# Designing a minibinder for a charged, ridged face of a fish interleukin

Some protein surfaces offer a binder one broad greasy patch. This one does not. The target is an interleukin from the bonefish *Albula*, and the face in question mixes charges of both signs with small islands of nonpolar surface. Acidic Glu60, Glu84, Glu120 and Glu124 sit among basic Arg61, Lys83, Lys86 and Arg123, while Tyr63, Val87, Tyr90 and Val121 offer places to bury a side chain. A binder has to match each charge with its opposite and still fill the gaps between them.

Target sequence: MSEGRRTKTSSCRLSAALSLLYLVVMPTVGAGGPIMCSHDLIGFVQYIMGKDKDMNSIEERLYTPEITDFEKCPYSTLNCFTKEMKVLMYHSTVEGIKEISKGLDLIPKQEDSVHCPQCEVHREKPVMAFLQTLEQIMQRMNAQSCR

The starting design is a 94-residue minibinder that meets this face mostly with strands and the loops joining them. Its Arg29 pairs with the target's Glu60 and Glu84, its Arg31 also pairs with Glu60, and its Asp15 pairs with Arg123. Its Leu13 rests on Val121, and its Ile39 sits against Val87 and Tyr90.

Starting design: QPPPVVELPVERLPDGRYVLKQPKEVIARIREDGSIVAISDRKIKDAWLRLEKTGEVEPLNKEDPKEVSIDNAFEGFDPDNPVVVIEFEPPSEQ

Everything reported here, structures and outcomes alike, is computed by a prediction model rather than measured, and real binding may differ.

1. What happens when a loop residue gains a charge and a strand residue gains bulk, in Q22E + V37L? In the starting design, the backbone of Gln22 hydrogen-bonds to the target's Lys83, and Val37 has no lasting contact with the target. The edited design scores far above the start and becomes the best design so far. Glu22 now hydrogen-bonds through its backbone to the target's Gln118 and lies against it, while Leu37 lightly touches Glu60, Val87 and His91. The binder's Val26 loses its contact with Val87. Leucine's extra reach probably helps at position 37, but the two edits came together and share the credit.

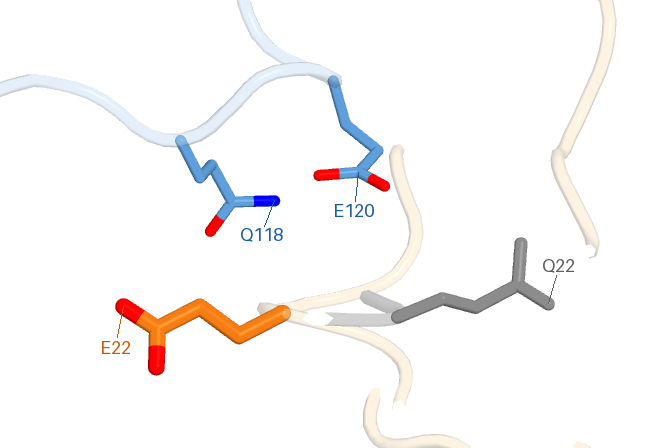
Close-up of Q22E near the target's Gln118 and Glu120, with the old side chain in gray, the new one in orange and the target's residues in blue. In every panel, a dashed line is a polar contact in that particular model; the description keeps to bonds found in a majority of the models.

2. Does the binder need its acid at position 32? The next design carries E32S + E67P. Glu32, in a loop, rests against the target's Glu124 despite their matching negative charges, and Glu67 is in a loop with no lasting target contact. The pair is predicted to destabilize the complex strongly, so both edits are dropped. The model offers no trustworthy placement for either new residue, so the contacts cannot say which edit does the harm.

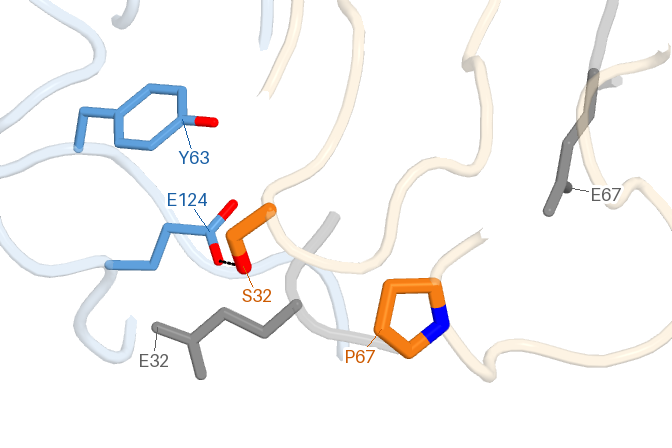
Close-up of E32S + E67P, with the target's Tyr63 and Glu124 drawn.

3. Could a ring at position 37 make more of the target's His91? V19T + L37Y tests this while also changing Val19, a strand residue that sits against the target's Glu120. Leu37 had only light contacts with Glu60, Val87 and His91. This design scores far below the best design so far and is set aside, even though Tyr37 does gain a hydrogen bond to His91 and stacks up against it. Thr19 keeps only a faint touch on Glu120 and Tyr63. One possible reason is that threonine, being more polar than valine, fills its spot less well, but the pair leaves this open.

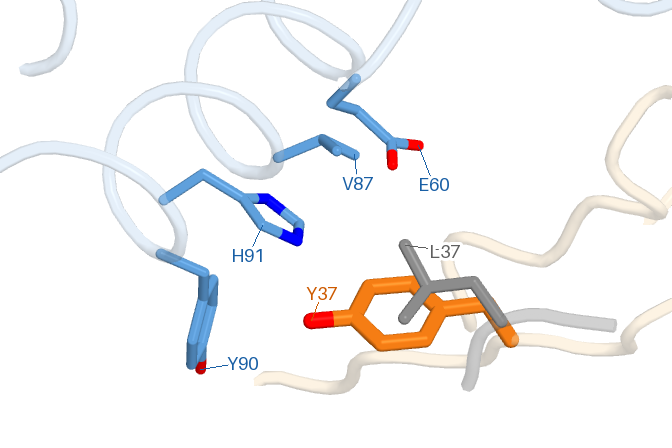
Close-up of L37Y beside the target's Glu60, Val87, Tyr90 and His91.

4. How much do two loop lysines matter? K21S + K66I removes both. Lys21 only brushes the target's Gln118, whereas Lys66 hydrogen-bonds to Tyr90 and lies against it. The outcome is essentially level with the best design so far, which stays in place. Ser21 brushes Gln118 just as lysine did, and Ile66 has no lasting contact. Losing the Tyr90 contacts without a clear penalty suggests that Lys66 contributes little, unless the two edits offset each other.

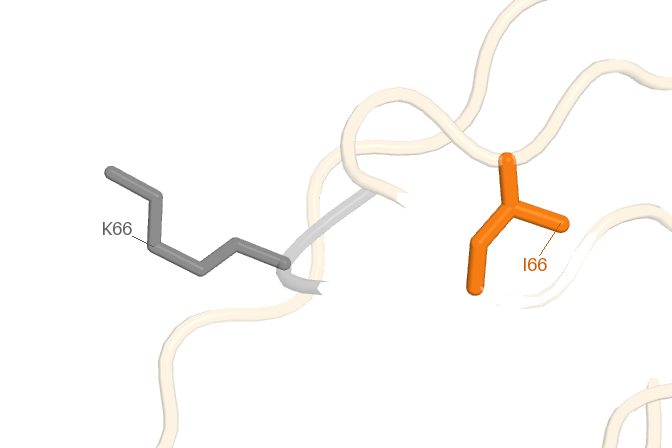
Close-up of K66I, with the old binder laid onto the new pose and no target residue near enough to be drawn.

5. What if the loop acids give way to an aromatic ring and a base, in E22F + E32R? Glu22 holds the target's Gln118 through its backbone and rests against it, and Glu32 lies beside Glu124, where a positive charge might look like the better match. The design nevertheless scores far below the best design so far and is not kept. Phe22 loses its steady hold on the target, and Arg32 merely skims Glu124. The lost contact with Gln118 may contribute, though the pair does not isolate it.

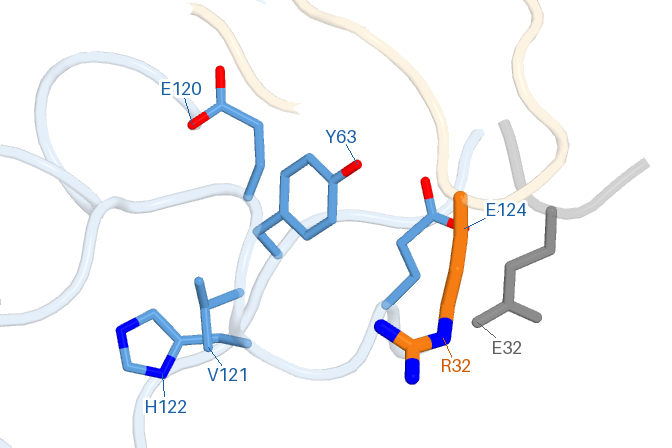
Close-up of E32R among the target's Tyr63, Glu120, Val121, His122 and Glu124.

6. Can an aromatic side chain stand in for the arginine at the center of the interface? E11H + R29Y puts this to the model. Glu11, on the first strand, lightly touches the target's Gln118. Arg29 does far more: it forms salt bridges with Glu60 and Glu84, its side chain hydrogen-bonds to the backbone of Arg61, and it lies along Tyr63 and Val87. The edited design is predicted to destabilize the complex by a wide margin, and the earlier best stands. No reliable pose shows what replaces the old contacts, but tyrosine has no positive charge to offer the two glutamates, which is a likely part of the loss.

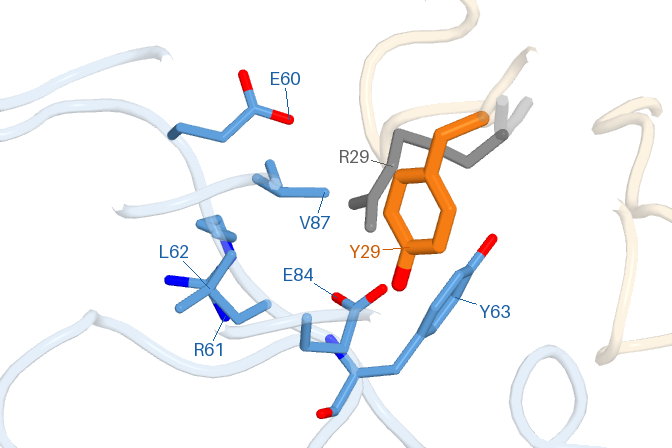
Close-up of R29Y, with the variant laid onto the earlier design's pose and the target's Glu60, Arg61, Leu62, Tyr63, Glu84 and Val87 drawn.

7. And if two strand arginines become nonpolar together, in R17L + R29A? The side chain of Arg17 hydrogen-bonds to the backbone of the target's Val121, and Arg29 makes the salt bridges and packing just described. This design also lands far below the best design so far, which remains the one to build on. The model does not settle on a pose for either replacement. Both edits remove a positive charge and hydrogen-bonding ability, which plausibly accounts for some of the drop, but their shares cannot be separated.

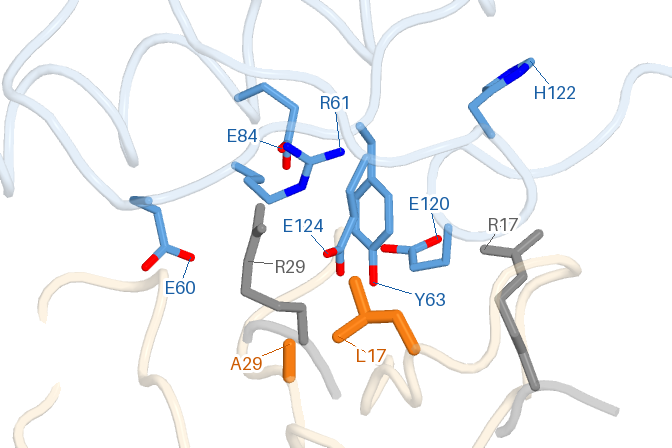
Close-up of R17L + R29A, with the variant laid onto the earlier design's pose near the target's Glu60, Arg61, Tyr63, Glu84, Glu120, His122 and Glu124.

8. Is there room for a larger, ringed residue at position 13? L13Y + E22H swaps out Leu13, which sits on the target's Val121, and also Glu22, which holds Gln118. The result scores far below the best design so far, so neither edit is carried forward. With no dependable pose, the contacts leave the cause unexplained. Tyrosine's added bulk and polar group may suit the spot beside Val121 poorly.

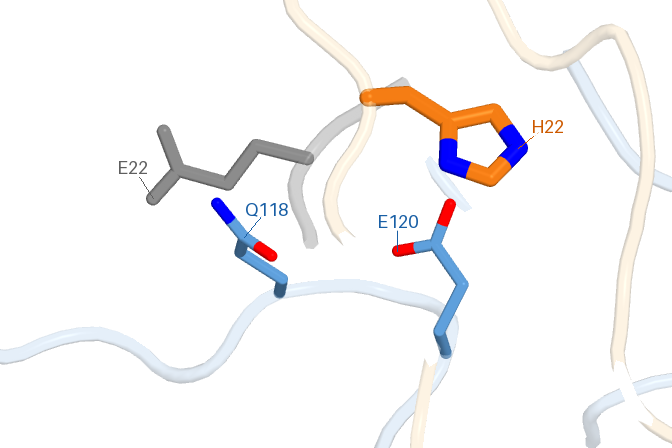
Close-up of E22H by the target's Gln118 and Glu120.

9. Would a small polar side chain do the work of Arg17? In R17S + P23S, Arg17 gives up its side-chain hydrogen bond to the backbone of the target's Val121, and Pro23, a loop residue resting on Glu120, also becomes serine. The complex is predicted to be much less stable, and the best design so far is unchanged. Neither serine has a pose worth interpreting. Serine is much shorter than arginine, so it may simply fail to reach, although the change at Pro23 could matter as well.

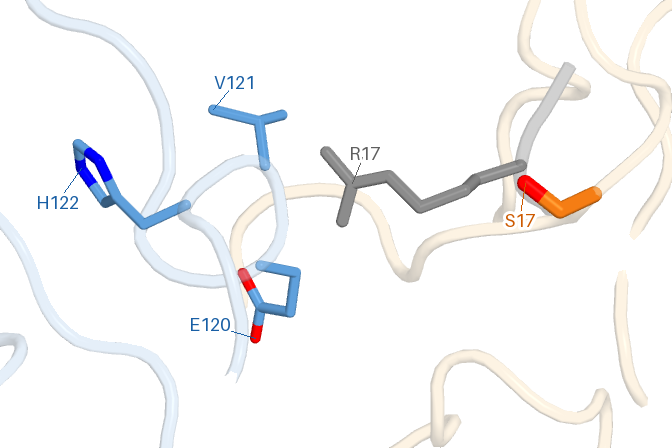
Close-up of R17S near the target's Glu120, Val121 and His122.

10. How closely must the nonpolar contacts fit? L13F + I39V exchanges greasy residues for other greasy residues. Leu13 rests on the target's Val121, and Ile39, in a loop, fits against Val87 and Tyr90. Even these conservative edits score far below the best design so far, and they are discarded. The pose is too uncertain to show what changed. A plausible reading is that size matters here as well as greasiness, since one side chain grows and the other shrinks.

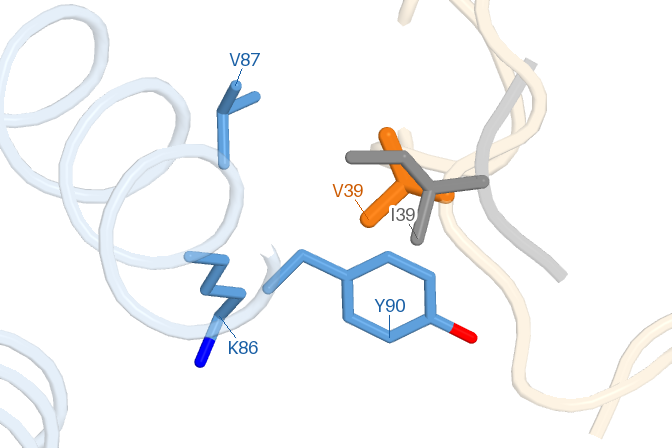
Close-up of I39V against the target's Lys86, Val87 and Tyr90.

11. What does Arg31 contribute? E11D + R31A cuts it back to a methyl group, removing its salt bridge with the target's Glu60, and shortens Glu11, which grazes Gln118, while keeping its charge. The design falls far below the best design so far and goes no further. Again there is no firm pose to read. The missing partner for Glu60 is a reasonable suspect, but the simultaneous edit at position 11 keeps it from being proven.

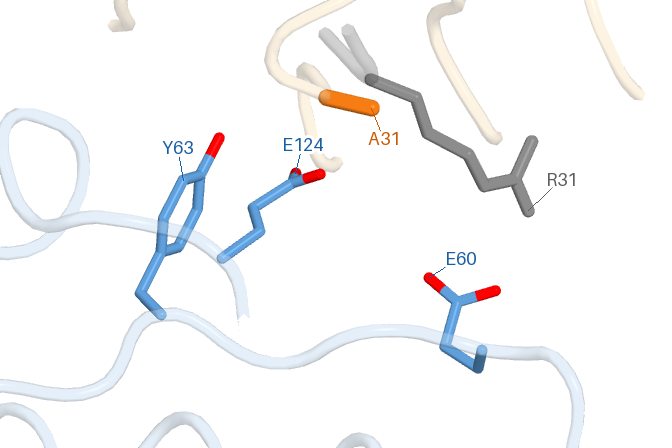
Close-up of R31A near the target's Glu60, Tyr63 and Glu124.

12. Would lysine, which keeps the positive charge, serve at position 31? R17Y + R31K asks this while replacing Arg17, whose side chain hydrogen-bonds to the backbone of the target's Val121. Arg31 is again the partner of Glu60. The pair is predicted to destabilize the complex strongly, leaving the best design so far as it was. No confident contacts explain the result. Keeping a charge at position 31 does not rescue this pair, yet the loss of Arg17 could be reason enough.

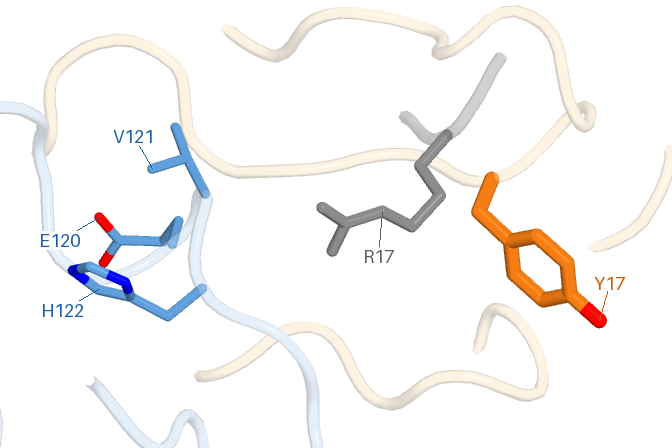
Close-up of R17Y, with the variant laid onto the earlier design's pose and the target's Glu120, Val121 and His122 drawn.

13. Could this edge of the interface run on nonpolar residues instead? E11L + R31V replaces the acid that brushes the target's Gln118 and the base that pairs with Glu60. The outcome is far below the best design so far, and both edits are abandoned. The model again gives no pose to trust. Valine cannot answer the charge of Glu60, which likely hurts, while the part played by Leu11 stays unknown.

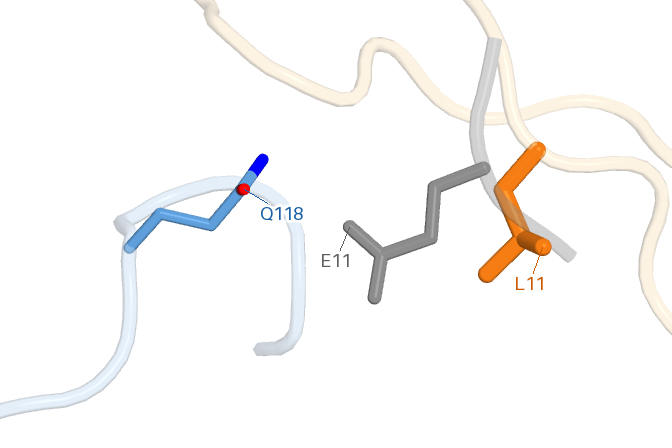
Close-up of E11L by the target's Gln118, with the variant laid onto the earlier design's pose.

14. Can edits away from the interface change anything? A73P + S92D alters two loop residues, neither of which has a lasting contact with the target. This design scores plainly above the best design so far and replaces it. The new residues still do not touch the target, but elsewhere the backbone of the binder's Ile30 now hydrogen-bonds to Tyr63, and that of Ser40 to Tyr90. Proline can stiffen a loop, which might help indirectly, but the contacts do not show how either edit leads to these gains.

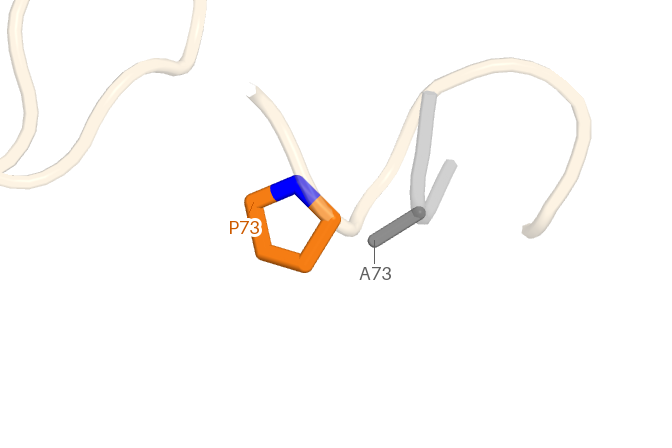
Close-up of A73P, with no target residue near enough to be drawn.

15. Does position 37 accept a polar side chain? K21N + L37N tries one in the new best design, where Leu37 lightly touches the target's Glu60 and His91 and Lys21 brushes Gln118. The design scores far below the best design so far and is not adopted. Asn21 still brushes Gln118, but Asn37 makes no steady contact. The backbones of Leu20 and Glu22 both lose their hydrogen bonds to Gln118, with Glu22 turning to Lys83 instead. Val26 gains contact with Val87, and Lys66 a hydrogen bond to Tyr90, without making up the difference. Asparagine is more polar than leucine and probably suits this spot less well.

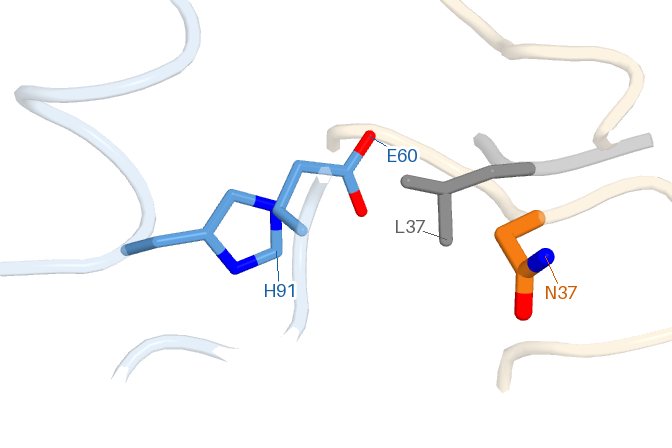
Close-up of L37N beside the target's Glu60 and His91.

The overall best is therefore the design carrying Q22E + V37L + A73P + S92D, which scores far above the start.

Final design: QPPPVVELPVERLPDGRYVLKEPKEVIARIREDGSILAISDRKIKDAWLRLEKTGEVEPLNKEDPKEVSIDNPFEGFDPDNPVVVIEFEPPDEQ

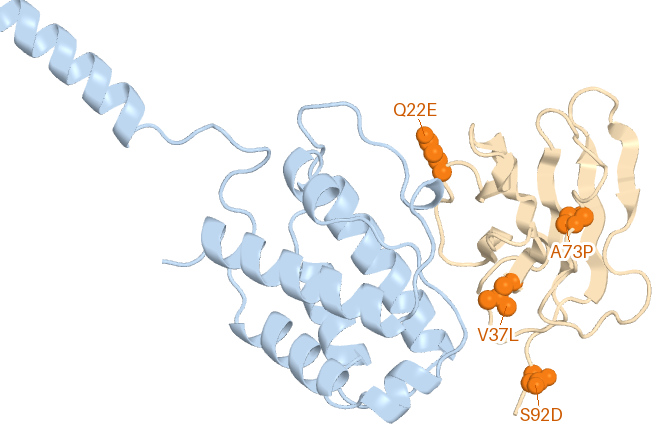
The whole final complex, with the target in pale blue, the binder in pale orange and the side chains that differ from the start shown as orange spheres.

What does this target want from a binder? The predictions favor arginine at positions 29 and 31, facing the acidic pair Glu60 and Glu84. Tyrosine and alanine fare badly at 29, as do alanine, valine and even lysine at 31, though always alongside a second edit. Arginine is also favored at 17, where its side chain reaches the target's backbone near Val121; leucine, serine and tyrosine all appear in failing pairs.

Around these charges, the model prefers nonpolar side chains of particular sizes: leucine at 13 on Val121, isoleucine at 39 against Val87 and Tyr90, and leucine at 37. Valine at 19 is probably worth keeping too. Glutamate looks best at 22, near Gln118, and at 32, where the final model pairs it with the target's Arg123 even though Glu124 is close by. Glutamate at 11 also seems safer left alone, though its role is unclear.

Positions 21 and 66 appear more forgiving. The things to avoid are removing the arginines, putting aromatic rings at 13 or 22, and judging an edit by one attractive new contact, as Tyr37 shows. Because the edits came in pairs, these are leanings for each position, and testing the edits singly would sharpen them.